# Side-chain substitutions in a minibinder for a serine/threonine-protein phosphatase

The target was a eukaryotic serine/threonine-protein phosphatase: MSSHADLDRKIEQLMECKPLTESEARTIFVEEWNVQLVECPVTVCGDIHGQFYDLVELFRIGGNPHDMNYLFMGDYVDRGYYSVETVTLLVALNVRYRDMLTILRGNHESRQITQVYGFYDECLRKYGNENVWKHFTDLFDYLSLTTLIESQILCLHGGLSPSLDTLDNI

The starting minibinder was: MSEELKKYLESLDEEERKKYWELSAKLGGAILIFSDPSSLGNIQLYRLEREGGRFKNKEKVRKAFEEAKKSKRKPPVHIIFFD

In silico complex, binder last:
């Protein structure tokens, strides 16, 4: 609640073209805005939608994230048939390689969308109840929305904003 | 954010803007804001494409990973897409 007013003041500073120091940016983006910091070299991966075997092949080609950063931009679940396996692998790798593998929240990492586009039904089919789905949707609430690559590139998943369709019309 | 993105896009020349939209589309419509637009030219794009259930560009992608692992200072961003 009170942190919104503090963030608003800092936003006003940025709008006045007063650049943040590296220390200020780290504090605001990591601690207050939950922005993940990513260093190069980095491999950025778009929508996966349950294509588990494609994901496994990516890691077979590129290796484990101990000498290459990975950034996954969301939309791990729904549509494909291996959403459980896909998101489980990514979460496990995020825990194992905390500083080298980053996962963001896309628009499909939600309770509402997963009930329509496949992930909920997949969890019911594979486990016989909705508990696994509940655990993952709870986890999705804690995923970061944005990433800053090398203090130069601010990235977020496009499906989180209706204005993305408007940008396409420009 | 939408106003900030619009200002950023207006700062790009025509070729930079075309590259931006290609990149954004391949990342699921990602919103990207570069502090230095020249960084767009340094981004390498790779698609994991399949032909008959096999990846057809696997060796090209593997070589890209090997080159990126040697880079310690330059900001090589390698982008890989799933279809």
């Amino acid at each position: 609640m009170s942190s919104h007013a503090d963030l608003d003041r800092k936003i006003e500073q940025l709008m006045e073209c007063k650049p943040l120091t590296e220390s200020e940016a780290r504090t605001i983006f990591v601690e207050e805005w939950n922005v993940q910091l990513v260093e190069c070299p980095v491999t950025v991966c778009g929508d996966i939608h349950g294509q588990f075997y494609d994901l496994v092949e990516l890691f077979r080609i590129g290796g484990n994230p101990h000498d290459m950063n990975y950034l996954f931009m969301g939309d791990y679940v729904d549509r494909g048939y291996y959403s459980v396996e896909t998101v489980t692998l990514l979460v496990a790798l995020n825990v194992r390689y905390r500083d080298m593998l980053t996962i963001l929240r896309g628009n499909h990492e939600s309770r509402q969308i997963t009930q329509v586009y496949g992930f909920y039904d997949e969890c019911l089919r594979k486990y016989g109840n909705e508990n696994v789905w509940k655990h993952f949707t709870d986890l999705f609430d804690y995923l970061s929305l944005t990433t800053l690559i090398e203090s130069q590139i601010l990235c977020l998943h496009g499906g989180l904003s209706p204005s993305l369709d408007t940008l396409d019309n420009i | 954010m939408s106003e900030e993105l619009k200002k950023y896009l207006e700062s790009l020349d025509e070729e930079e803007r075309k590259k931006y939209w290609e990149l954004s589309a391949k990342l699921g419509g990602a919103i990207l804001i570069f502090s230095d637009p020249s960084s767009l030219g340094n981004i390498q794009l790779y698609r994991l494409e399949r032909e008959g259930g096999r990846f057809k560009n696997k060796e090209k992608v593997r070589k890209a990973f090997e080159e990126a692992k040697k880079s310690k200072r330059k900001p090589p961003v390698h982008i890989i897409f799933f279809d």

All structures and binding effects here are computed estimates that only experiments could confirm.

## The loop and helix facing target Glu57 and Asp67

With p.Phe55Leu engineered into the binder, the target was predicted to find it a tighter partner. Phe55, in a loop, had rested against target Asp54 and Glu57, whereas leucine touched only Glu57. An acidic patch may have had little use for an aromatic ring. Elsewhere, binder Phe82 reached target Asp47, and binder Leu48 left target Leu58. This mutant became the parent, the base for further substitutions.

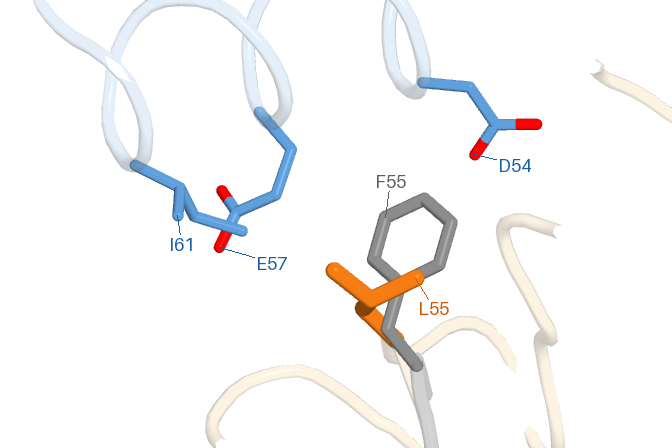
Binder p.Phe55Leu near target Asp54, Glu57 and Ile61, with the old side chain gray, the new one orange and target residues blue. Throughout, dashed lines are the polar contacts of just the one model drawn; a bond that most other predictions lack is treated as absent in the text.

Under p.Lys69Arg, predicted affinity moved downward. In the binder's fourth helix, both residues hydrogen-bonded to the backbone of target Gly62 and lay against Asp67 and Met68. The unchanged contacts offered no explanation, and the parent kept lysine.

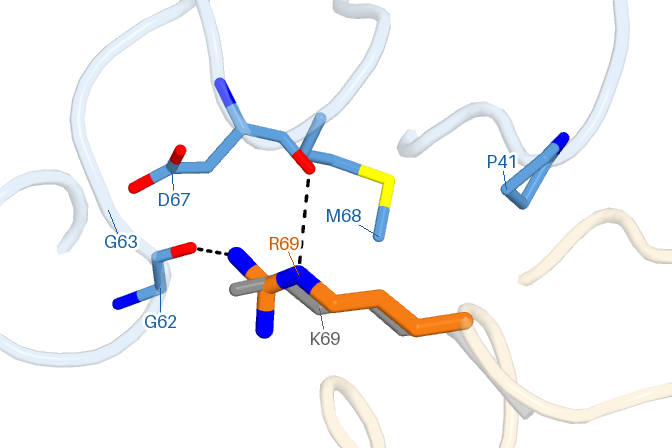
Binder p.Lys69Arg beside target Gly62, Asp67 and Met68.

## The strands and outlying loops

The substitution p.Val77Asp seemed to diminish modelled affinity sharply. Val77, in the binder's third strand, had leaned on target Val42, while the mutant could not be placed reliably. Aspartate probably suited neither the strand nor that greasy neighbour.

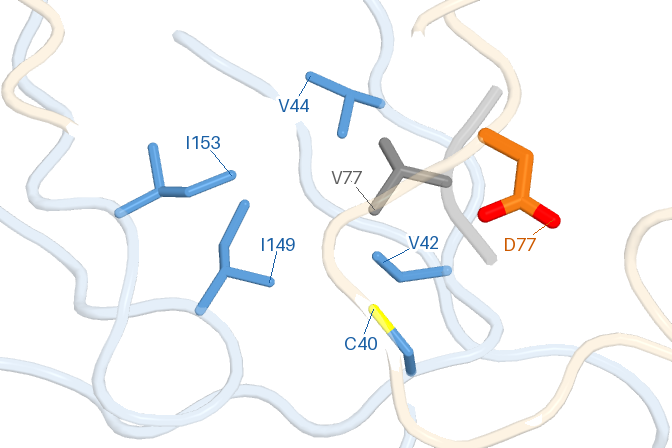
Binder p.Val77Asp among target Val42, Val44, Ile149 and Ile153.

As predicted here, p.Leu32Phe made binding weaker. Leucine and phenylalanine both met target Cys155 from the binder's first strand, so the ring added bulk without finding another partner. The contacts revealed no clearer cause.

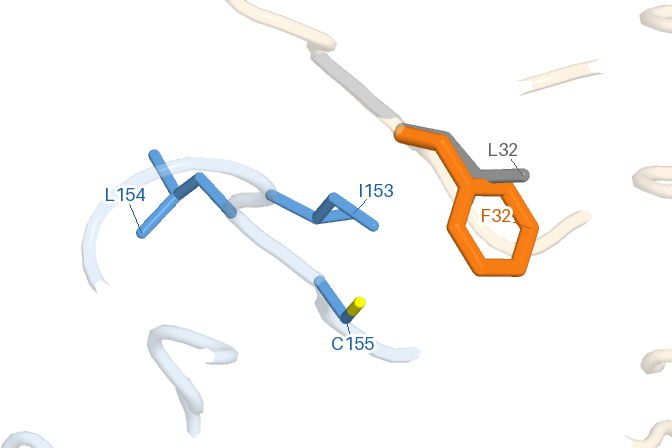
Binder p.Leu32Phe against target Ile153, Leu154 and Cys155.

For the mutant combining p.Ser39Asp, p.Lys56Ile and p.Asn57Leu, expected binding was far weaker than the parent's. Helical Ser39 had only grazed target Gln152, and loop residues Lys56 and Asn57 had no lasting target contacts. No trustworthy complex emerged, and the loss could not be assigned to any one substitution.

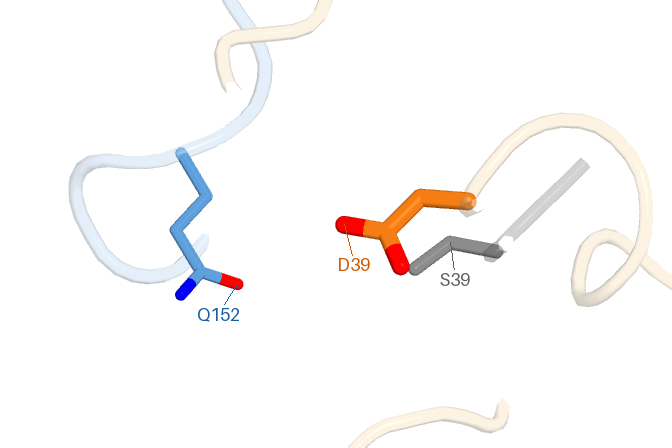
Binder p.Ser39Asp next to target Gln152.

Given p.Met1Tyr, the binder was predicted to be a much looser partner. The terminal methionine had nestled against target Leu164 and Leu167, but the mutant's binding position was uncertain. A flexible chain may have fitted those leucines better than a rigid, polar-tipped ring.

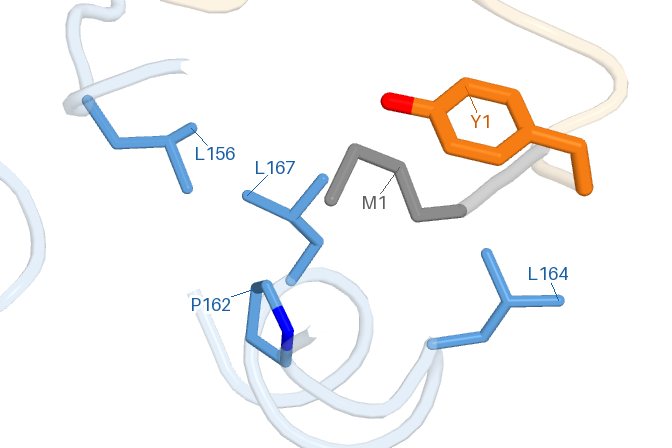
Binder p.Met1Tyr, overlaid on the parent's pose, near target Leu156, Pro162, Leu164 and Leu167.

## Around target Pro41

With p.Pro76His, computed affinity fell. Proline, in the loop before the third strand, had touched target Cys40 and Pro41. Histidine kept the backbone hydrogen bond to target Val42 but lost both of those contacts, which perhaps outweighed a new salt bridge from binder Lys74 to target Glu150. The parent stayed as it was.

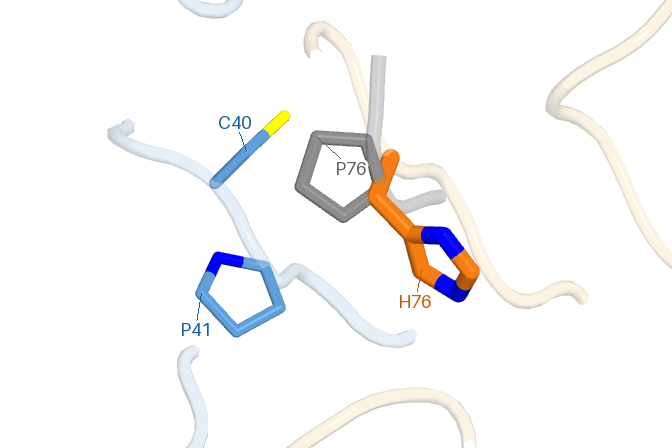
Binder p.Pro76His by target Cys40 and Pro41, with the parent overlaid on the mutant's pose.

Together, p.Lys56Ile, p.Lys69Arg and p.Pro76Arg appeared to enhance predicted affinity greatly. Position 56 still had no stable target contact. Arg69 kept the hydrogen bond to target Gly62, gave up Met68 and formed a salt bridge with Asp67. Arg76 lost target Cys40 and kept the Val42 backbone bond, but unlike histidine it also held on to Pro41.

No single substitution could take the credit, particularly as p.Lys69Arg had fared worse alone and p.Lys56Ile had appeared in an unsuccessful combination. All three passed into the new parent.

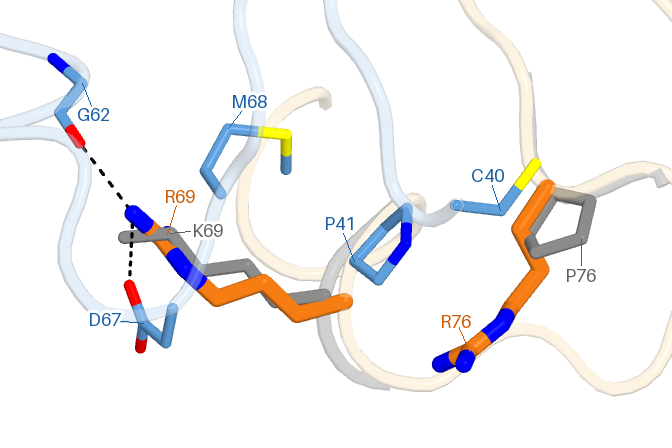
Binder p.Lys69Arg and p.Pro76Arg with target Cys40, Pro41, Gly62, Asp67 and Met68.

According to the prediction, p.Ala68Phe made binding stronger. From the fourth helix, alanine had scarcely reached target Pro41 and Met68. Phenylalanine settled against both and against Val42, probably filling a hydrophobic space that a methyl group had left open. Although binder Arg69 lost its packing against target Asp67, this mutant became the parent.

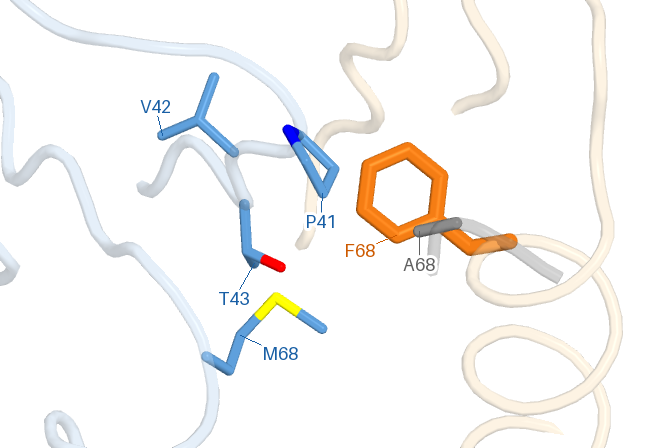
Binder p.Ala68Phe facing target Pro41, Val42, Thr43 and Met68.

## The surface around target Thr43 and Leu58

For the mutant carrying p.Leu27Phe, p.Ile31Val and p.Phe82Arg, expected binding fell far below the parent's. In the second helix, Phe27 kept target Cys45 but exchanged Val44 for Met73. In the first strand, Val31 retained target Leu156 and Leu164 but lost Gly158.

The biggest contact change came in the third strand. Phe82 had lain among target Cys45, Ile48, Gln51, Asp54, Leu55 and Leu58, while arginine met only Asp54, forming a salt bridge. That was plausibly a poor trade for a largely nonpolar pocket, though it was never tested alone.

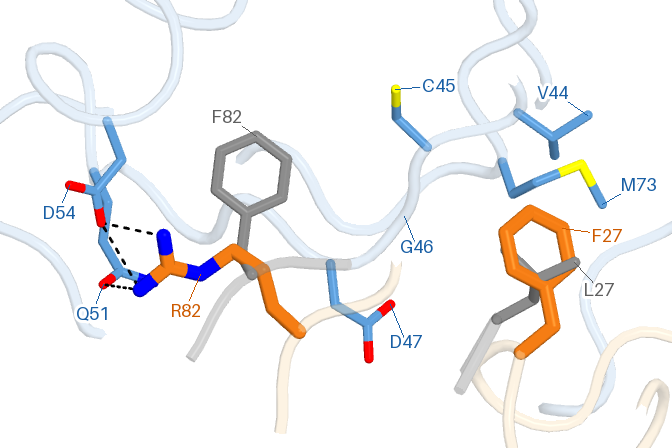
Binder p.Phe82Arg and p.Leu27Phe near target Val44, Cys45, Asp54 and Met73.

Once p.Phe65Leu was introduced, the target was predicted to hold the binder far more loosely. From the fourth helix, the ring had spanned target Thr43, Leu58, Ile61, Gly62 and Met68. Leucine reached only Ile61, suggesting that hydrophobicity was not enough without the ring's breadth.

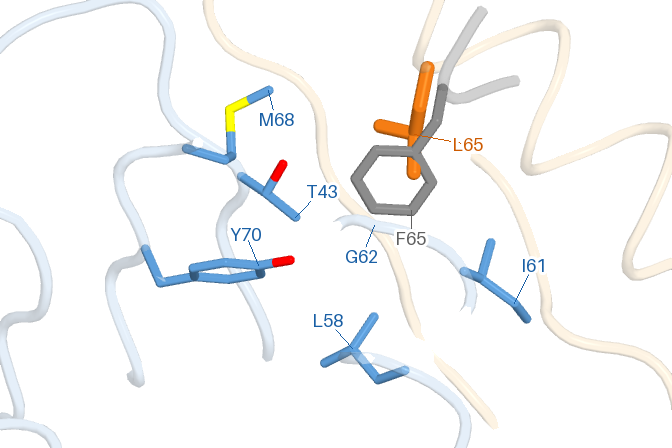
Binder p.Phe65Leu amid target Thr43, Leu58, Ile61, Gly62 and Met68.

Under p.Trp21Tyr, p.Ala30His and p.Ile80Thr, modelled affinity dropped steeply. Tyr21, in the second helix, brushed target Leu167, whereas tryptophan had made no consistent contact. In a loop, His30 turned alanine's glancing contacts into packing against target Met73 and His157, and hydrogen-bonded to Asp47 and the Gly158 backbone.

Meanwhile, Thr80 in the third strand added a backbone bond to target Gly46 but lost isoleucine's contact with Thr43. Binder Leu27 and Gly29 also lost contacts. The new hydrogen bonds evidently did not compensate for the losses.

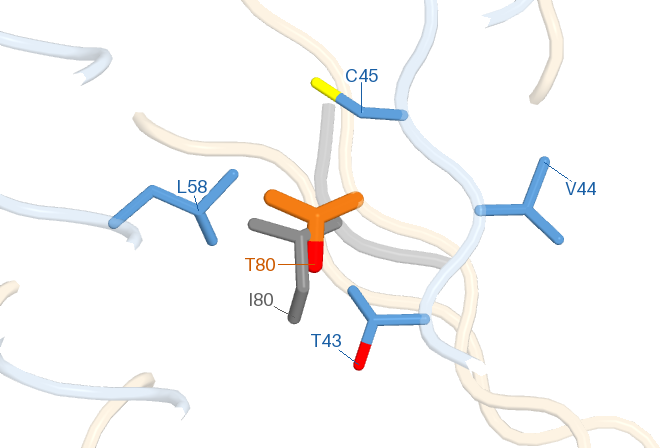
Binder p.Ile80Thr, from the triple mutant, beside target Thr43, Val44, Cys45 and Leu58.

Alone, p.Ile80Thr also seemed to cut predicted affinity severely. Threonine preserved the backbone bond to target Val44 and the contact with Leu58, but again lost Thr43, as did the hydrogen bond from binder His78. A smaller, polar side chain probably filled this site poorly, which could account for much of the triple mutant's decline.

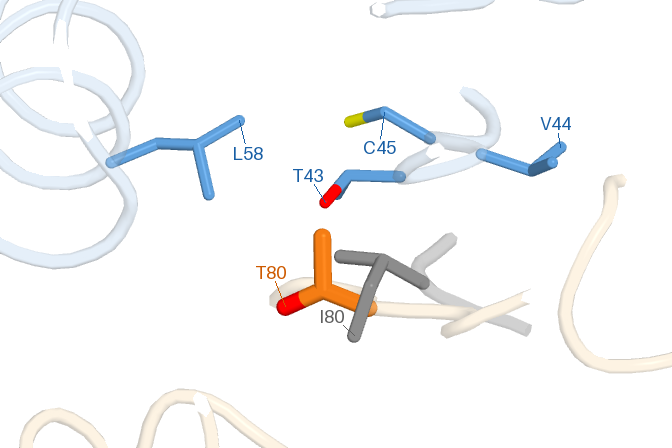
Binder p.Ile80Thr alone, beside target Thr43, Val44, Cys45 and Leu58.

On this prediction, p.His78Tyr made binding much weaker. Both residues paired the third strand's backbone with target Val42 and Val44, but only histidine hydrogen-bonded to Thr43 and packed against it. Tyrosine's hydroxyl likely lay too far out to replace the imidazole's bond.

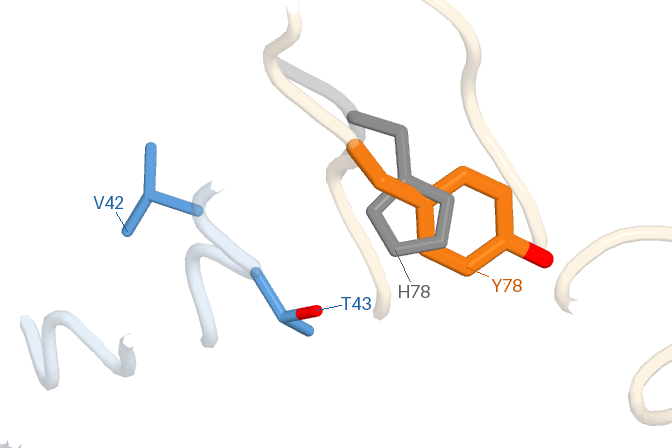
Binder p.His78Tyr next to target Val42 and Thr43.

## The loops and the helix over target Ile61

For the mutant with p.Gly28Glu, p.Leu55Ile and p.Phe68Pro, expected binding was much weaker than the parent's. Loop residue Gly28 had sat loosely by target Asp47, His157 and Gly158, Leu55 against Glu57, and Phe68 against Pro41, Val42 and Met68. The mutant had no dependable bound pose. Glutamate near an aspartate and proline within a helix were both plausible liabilities, but neither was isolated.

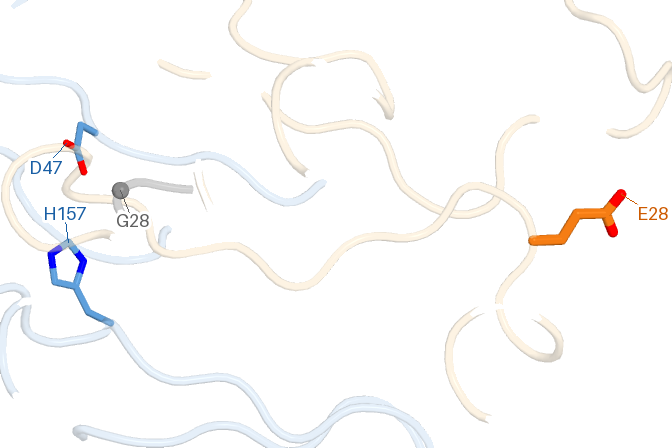
Binder p.Gly28Glu, overlaid on the parent's pose, near target Asp47 and His157.

With p.Phe65Ile in place, the binder was predicted to be a looser partner, though the loss was milder than with leucine. Isoleucine kept target Ile61 and Gly62 but surrendered Thr43, Leu58 and Met68. Again, an aliphatic side chain apparently could not cover the ring's footprint, and the parent kept Phe65.

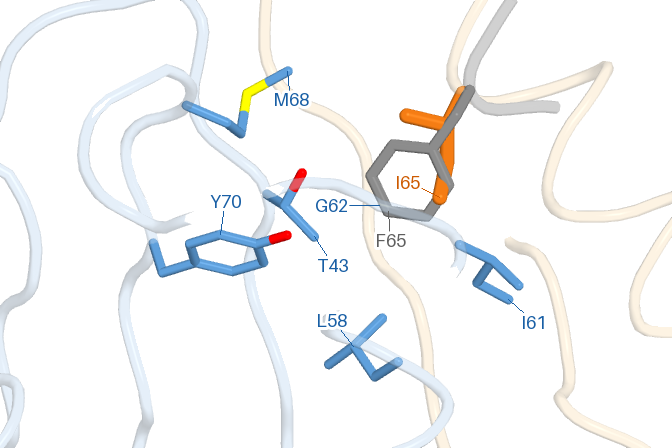
Binder p.Phe65Ile amid target Thr43, Leu58, Ile61, Gly62 and Met68.

## What the target wants

The best design carried p.Phe55Leu, p.Lys56Ile, p.Ala68Phe, p.Lys69Arg and p.Pro76Arg. It had a confidently modelled interface and was predicted to bind far better than the starting binder.

Its sequence was: MSEELKKYLESLDEEERKKYWELSAKLGGAILIFSDPSSLGNIQLYRLEREGGRLINKEKVRKAFEEFRKSKRKPRVHIIFFD

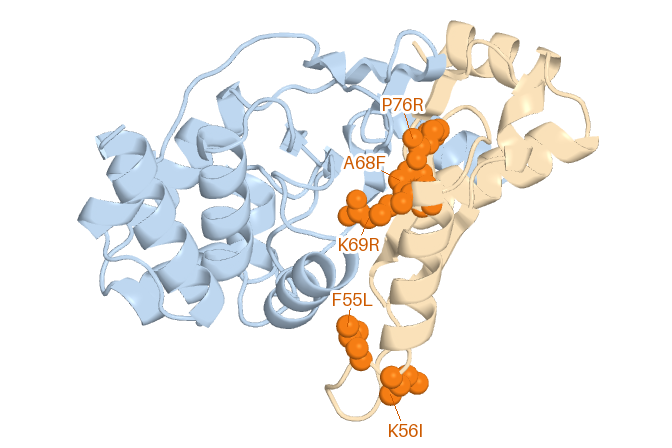
The whole final complex, with the target pale blue, the binder pale orange and substituted side chains as orange spheres.

The predictions favored a binder that paired its backbone with the target in two places: binder residues 31, 33 and 35 with target Leu156, Leu154 and Gln152, and binder residues 76, 78 and 80 with target Val42 and Val44. Along these stretches they preferred Leu32, Val77 and Ile80 for nonpolar packing, and His78 for its hydrogen bond to target Thr43.

They also favored broad aromatic rings on the binder: Phe65 across target Leu58, Ile61 and Met68, Phe68 against target Pro41, and, less certainly, Phe82 by target Ile48 and Leu55. At the acidic edge, leucine suited position 55, while binder Arg50 and Lys58 kept salt bridges to target Asp54 and Glu57. Ile56, Arg69 and Arg76 were supported only as a set.

The changes to avoid, on these predictions, were shrinking Phe65, putting polar or charged side chains at binder positions 77 and 80, and introducing the rings tried at positions 1, 32, 76 and 78.